The target is a dinitrogenase iron-molybdenum cofactor biosynthesis domain-containing protein from Thermotogae.

Target sequence: MKIAVPVKEKSMNSIPDDRFARAKYFLIYDPETGNEEYIEPDNSVAHGAGPMAVNMLTKKGVDALIAFHLGGNAIQAIEAAGIAFYEAFVGTAKENIDAVLRKRK

Starting nanobody, numbered sequentially along the chain: EVQLVESGGGLVQPGGSLRLSCAASGRTISGYDMGWFRQAPGQEREFVALIYILIGFIDYSDSAKGRFTISRDNAKNTVYLQMNSLKPEDTGVYFCAANPLDDDYEFYWGQGTQVTVSS

The two are predicted to dock like this:
Amino acid sequence: MKIAVPVKEKSMNSIPDDRFARAKYFLIYDPETGNEEYIEPDNSVAHGAGPMAVNMLTKKGVDALIAFHLGGNAIQAIEAAGIAFYEAFVGTAKENIDAVLRKRK
Amino acid sequence: EVQLVESGGGLVQPGGSLRLSCAASGRTISGYDMGWFRQAPGQEREFVALIYILIGFIDYSDSAKGRFTISRDNAKNTVYLQMNSLKPEDTGVYFCAANPLDDDYEFYWGQGTQVTVSS
């Protein structure tokens, strides 16, 4: 189960970015392999950023997203993509990921 | 490399309608998320509509919702934008856009077609 978190730094110790679509990076974590992938979004294209970010996560095979909040179009796109949404809490990306993994056991 | 040619722009009165076409060549549109953007003079290019085929989702800007409809015809390799209830604020150059399904952020653009909404 791959988990995405918008983050401010390329680290599991980063706090989640409070911006979803315009996040500095997306962390994509695979708990089965321990692999960490960091995606820097291309902000040079002005478009519907929320659904585009969701589309990118789908292309990466993401199953769950942790973020503080999503806009209305992003919520609809997440539902259409079949990606589970979990609300972030104040803490590191690692703390948020670990909490989600415990909930799914 | 996909090439995109827009057509169907023109001058129309407020409240009128236009149908834009984007003819694609070089590649089939089935390999792309297809969309429309627009640009008014002195402003940045603005999102209008996009079809995300992998997730089965069509996204519209707030200004386009309820008035504009994007559609695609794979047999004709063409994407359309039906624009109804046009307003002077819709004036601008409309660009067809193609985002490859295997690329996150690369867009290919047409040359654009002018839409002018004026009394």

All structures and binding outcomes here are computed predictions, not measurements.

Is the D103S variant predicted to bind worse than the starting design? No, better. Position 103, in the binder's CDR3 loop, hydrogen-bonds to target K59 through its backbone, so serine keeps the bond that aspartate made. Nearby, binder Y105 gains a contact with target V45, though the contacts do not make the cause of the improvement clear. D103S is carried forward in the running best.

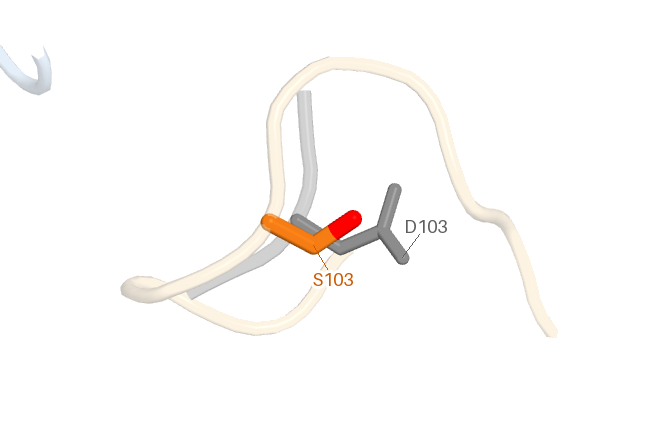
D103S is shown with the old side chain in gray and the new in orange, with no target residue (blue in these close-ups) near enough to draw. These views use one predicted model apiece and draw its polar contacts as dashes; a bond that most other predictions lack is treated as absent in the text.

Are S103Q and F107L together an upgrade? No, a predicted downgrade. Glutamine preserves the backbone bond to target K59. Binder F107, also in CDR3, rests against target V45 and M52, whereas leucine only grazes V45. Losing the ring's hydrophobic cover is the likelier cause, but the mutations are not tested separately. Neither is kept.

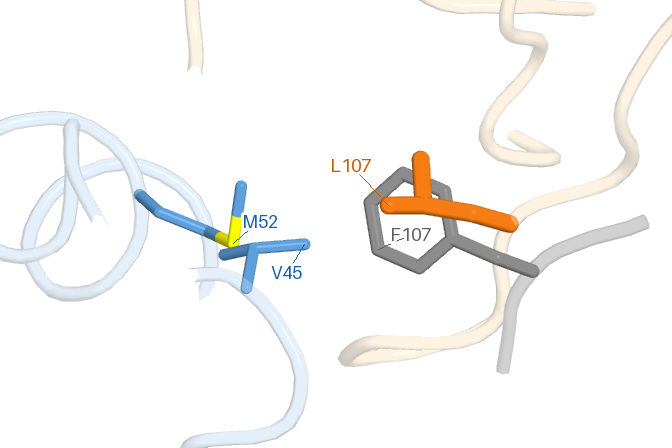
F107L is shown beside target V45 and M52.

Is predicted binding better after D104L, or not? Better, yes. The binder's aspartate touches target M56 and forms a salt bridge with K60. Leucine gives up that bridge but nestles against target I39, M56, K59 and K60. Lysines have long hydrocarbon stems, so this patch probably rewards a greasy side chain more than an exposed charge pair. D104L joins the running best, even though binder Y105 loses some contacts.

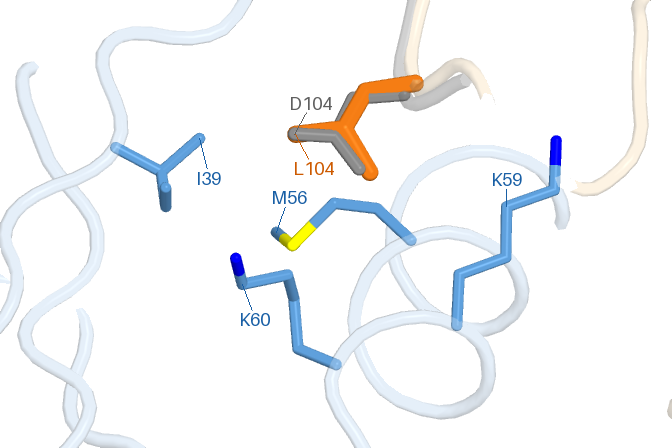
D104L is shown with target I39, M56, K59 and K60.

Does N99R give tighter, looser or the same binding in the model? Much looser. Binder N99, in CDR3, hydrogen-bonds to target K59, and arginine puts a positive charge beside that lysine instead. The bond between binder D33 and target N55 also disappears. Charge repulsion is a plausible explanation, and the mutation is dropped.

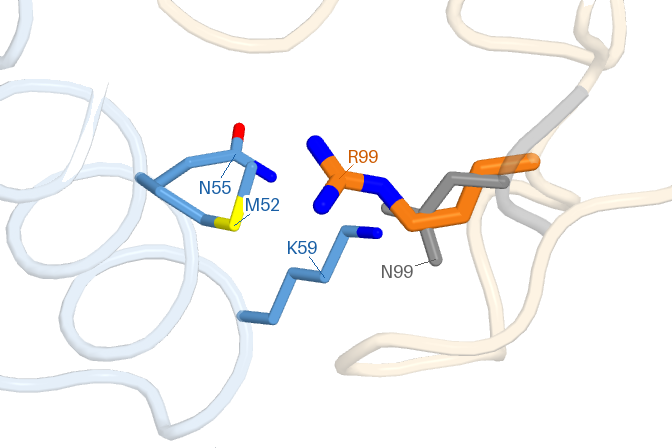
N99R is shown near target M52, N55 and K59.

Does N99Q tighten or loosen the modelled complex? Neither; it is about the same. Glutamine offers the same neutral amide on a longer arm and still hydrogen-bonds to target K59. Some extra length evidently fits here, which supports charge as arginine's problem. The running best keeps N99.

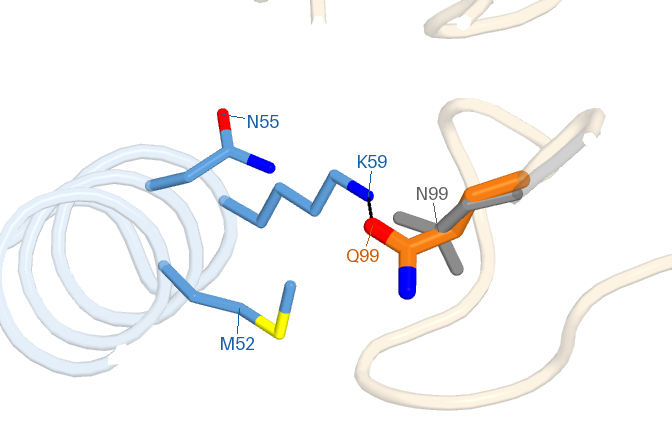
N99Q is shown with target M52, N55 and K59 around it.

Is the Y105S variant expected to bind worse than the running best? Yes, far worse. The binder's tyrosine lies against P41 and D42 in a target loop. Serine hydrogen-bonds to D42 but loses P41, and binder W109 slips away from target V45. Aromatic rings pair well with proline, and a small polar group seems unable to replace that broad surface. Y105 stays.

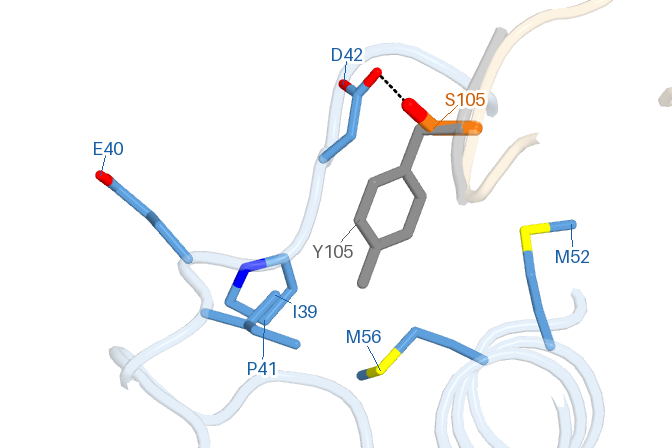
Y105S is shown with target I39, E40, P41, D42, M52 and M56.

Is Y52W an upgrade? No, a large predicted downgrade. Binder Y52, in CDR2, sits against P51, M52 and N55 on a target helix. Tryptophan touches the same residues, while binder W109 loses target V45. The bulkier ring may shift how the nanobody sits, but the contacts do not account for so large a drop. The mutation is discarded.

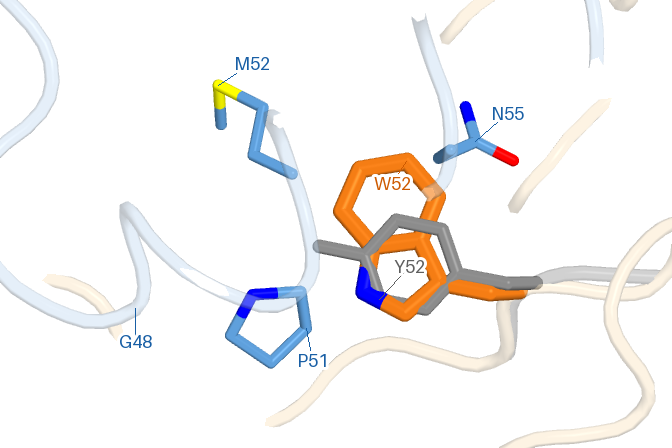
Y52W is shown next to target G48, P51, M52 and N55.

With Y52V and P100R, is computed binding better, or not? Not. It is far worse, and the model cannot place the binder reliably. Valine removes the ring that meets target P51, M52 and N55. Arginine replaces a rigid CDR3 proline whose backbone bonds to target K59, adding positive charge near that lysine. Either could be responsible, and both are dropped.

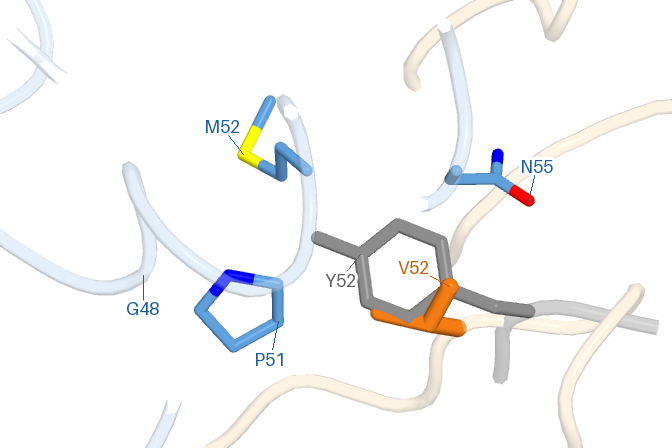
Y52V is shown with target G48, P51, M52 and N55.

What is the verdict on I55V with F107G: tighter, looser or the same? Far looser in the prediction, with no dependable bound structure to inspect. In the running best, the binder's CDR2 residue I55 touches target T58 and A81, and its F107 covers target V45 and M52. Both mutations remove hydrophobic surface, glycine drastically so, but their effects cannot be separated. Neither is kept.

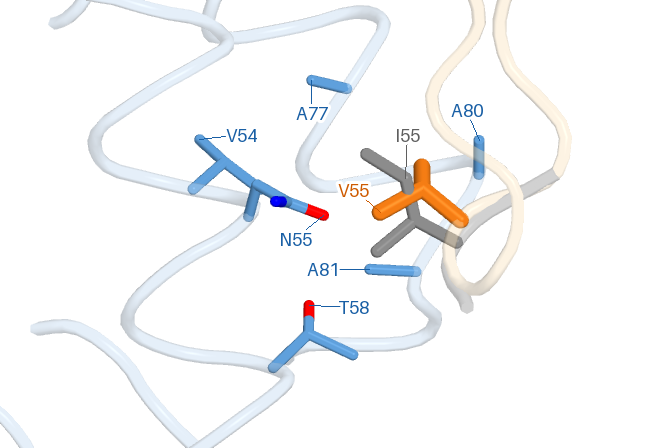
I55V is shown among target V54, N55, T58, A77, A80 and A81.

In the model, do Y52F and I55Y tighten or loosen the complex? They tighten it. Phenylalanine keeps the contacts with target P51, M52 and N55, suggesting that the hydroxyl at binder position 52 is dispensable. Tyrosine at 55 trades isoleucine's contact with target T58 for a spread across V54, N55, A77, A80 and A81, and hydrogen-bonds to the backbone of P51. The small alanines plausibly leave room for a ring between the target's helices. Binder Y105 also regains target V45, M52 and M56. The new tyrosine is the more visible change, but the credit belongs to the pair, and both enter the running best.

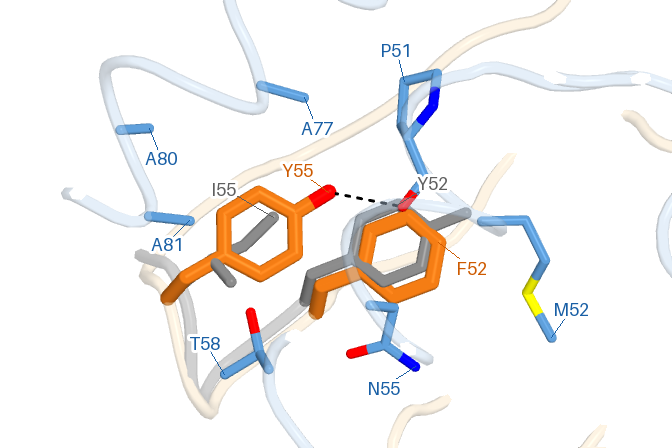
I55Y and Y52F are shown with target P51, M52, N55, T58, A77, A80 and A81.

Is the I53V variant predicted to bind worse than the running best? No, they are comparable. Although binder position 53 lies among CDR2 residues that grip the target, neither isoleucine nor valine makes lasting contact there, which probably explains the indifference. I53 is retained.

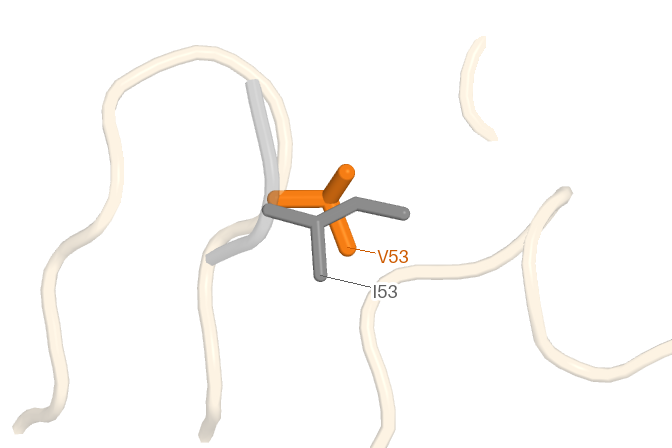
I53V is shown with no target residue close enough to draw.

Is D102T an upgrade? No, more of a sidegrade in the model. Neither aspartate nor threonine at this CDR3 position consistently reaches the target, so the charge appears to matter little. Binder Y105 loses target V45 and M56 with no clear penalty. D102 remains.

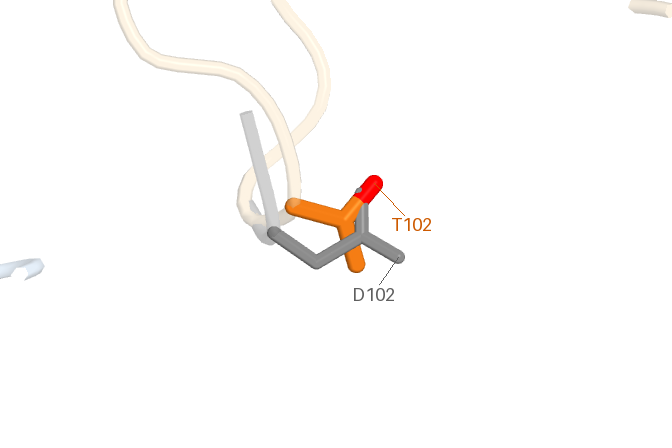
D102T is shown without any target residue in drawing range.

Is predicted binding better after N99L and E106D, or not? Not better; essentially unchanged. Leucine gives up the hydrogen bond to target K59 and only brushes M52, N55 and K59. Binder position 106 stays clear of the target with either acid. Unless the mutations offset each other, the bond from position 99 is expendable, and arginine's penalty more likely comes from what it adds. Neither mutation is adopted.

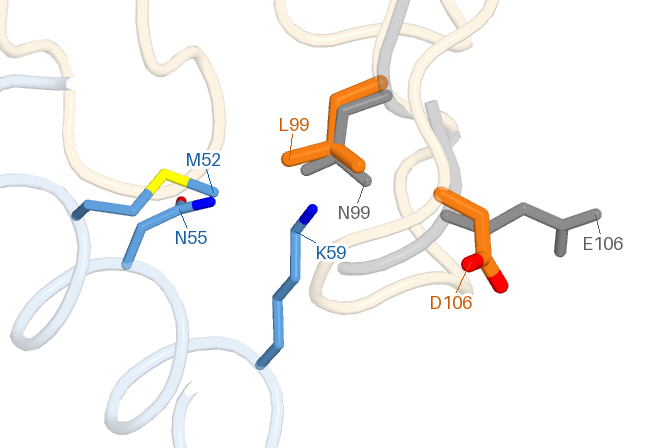
N99L and E106D are shown with target M52, N55 and K59.

Do D33Y and Y105W make the expected binding tighter, looser or the same? Much looser, and the model settles on no trustworthy arrangement. Binder D33, in CDR1, hydrogen-bonds to target N55 and forms a salt bridge with K59, a charge pairing tyrosine cannot supply. Tryptophan may also crowd the space where binder Y105 meets target P41, D42, V45, M52 and M56. The blame cannot be divided, and both are dropped.

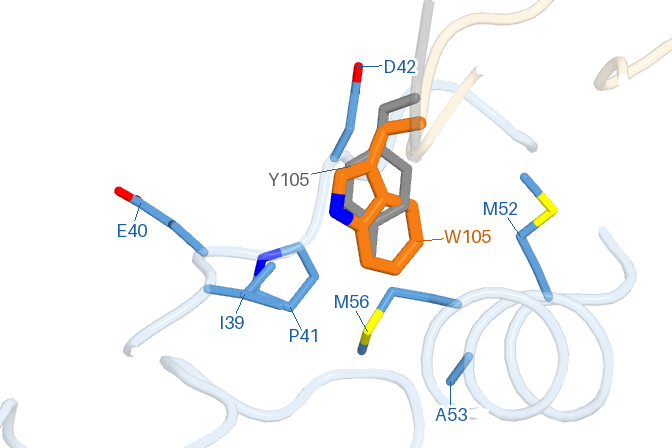
Y105W is shown with target I39, E40, P41, D42, M52, A53 and M56.

Do F57W and Y105H tighten or loosen the computed complex? They loosen it greatly. In CDR2, tryptophan keeps phenylalanine's contacts with target P51, Q76 and A77 and adds A80. Histidine at 105 touches target D42 and bonds to the backbone of E40, but loses P41, V45, M52 and M56, while binder F107 also loses target M52. The echo of Y105S points toward histidine, though F57W is not cleared. The running best stands.

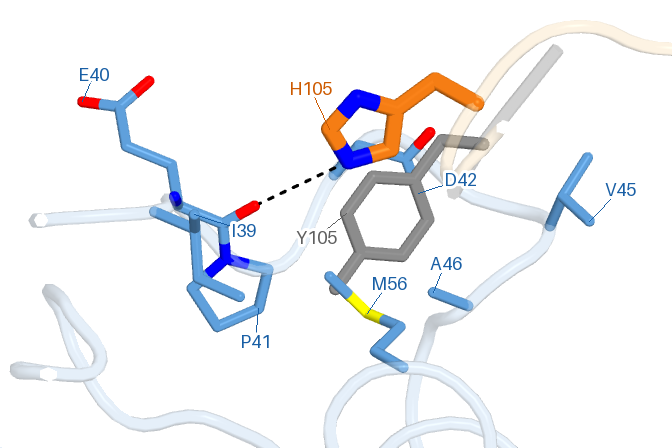
Y105H is shown with target I39, E40, P41, D42, V45, A46 and M56.

Is the Y55R variant predicted to bind worse than the running best? Yes, far worse, and its placement on the target becomes uncertain. The binder's tyrosine bonds to the backbone of target P51 and fills a largely nonpolar patch around V54, A77, A80 and A81. A flexible, charged arginine probably suits that surface poorly, so Y55 stays.

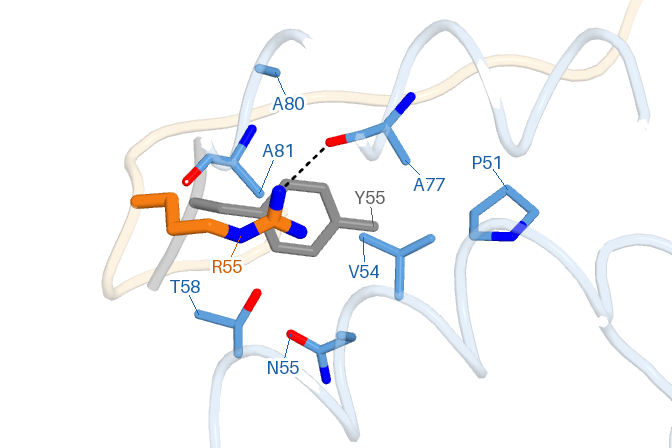
Y55R is shown amid target P51, V54, N55, T58, A77, A80 and A81.

Is G56N an upgrade? No, a predicted sidegrade. Neither glycine nor asparagine at this CDR2 position holds a contact with the target, so the added amide seems to have nothing to engage. G56 is retained.

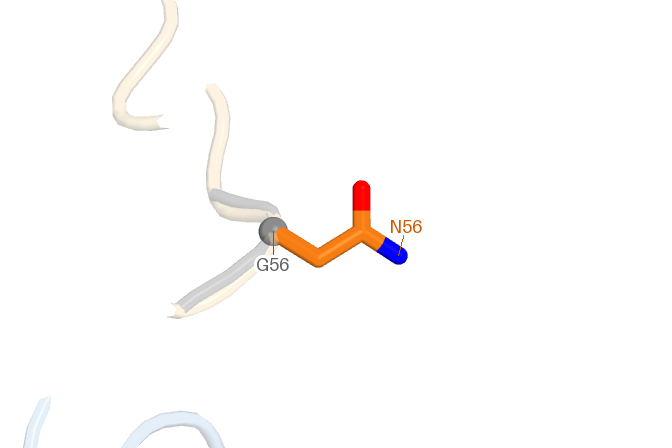
G56N is shown with no target residue near enough to appear.

The best design overall carries Y52F, I55Y, D103S and D104L, and is predicted to bind far better than the start, with a confidently modelled interface.

Final sequence: EVQLVESGGGLVQPGGSLRLSCAASGRTISGYDMGWFRQAPGQEREFVALIFILYGFIDYSDSAKGRFTISRDNAKNTVYLQMNSLKPEDTGVYFCAANPLDSLYEFYWGQGTQVTVSS

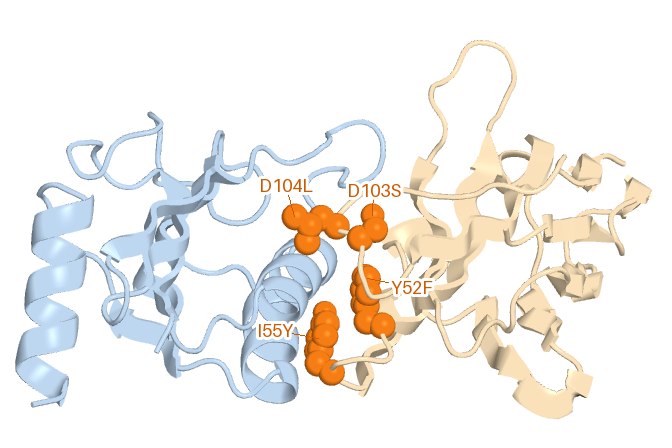
The whole final complex is shown with the target in pale blue, the binder in pale orange and the side chains that differ from the start as orange spheres.

The predictions favor a binder that covers the target's helix from P51 to K60, and the surfaces flanking it, with well-sized nonpolar groups. In CDR2, that means a six-membered ring at 52 against target P51, M52 and N55, and tyrosine at 55 over the alanine-rich patch, supported by L54 and F57. In CDR3, it means leucine at 104 against target I39, M56 and the lysine stems, tyrosine at 105 by target P41, and phenylalanine at 107 over target V45 and M52. Target K59 is the polar anchor, met by the acid of binder D33 and the backbone at 100 and 103, where serine is preferred to aspartate.

The predictions argue against arginine at binder positions 55 and 99, tryptophan at 52, smaller polar residues at 105 and, less certainly, shrinking 107. Conservative or neutral changes at binder positions 53, 56, 102 and 106, which lack lasting target contacts, make little difference to modelled binding.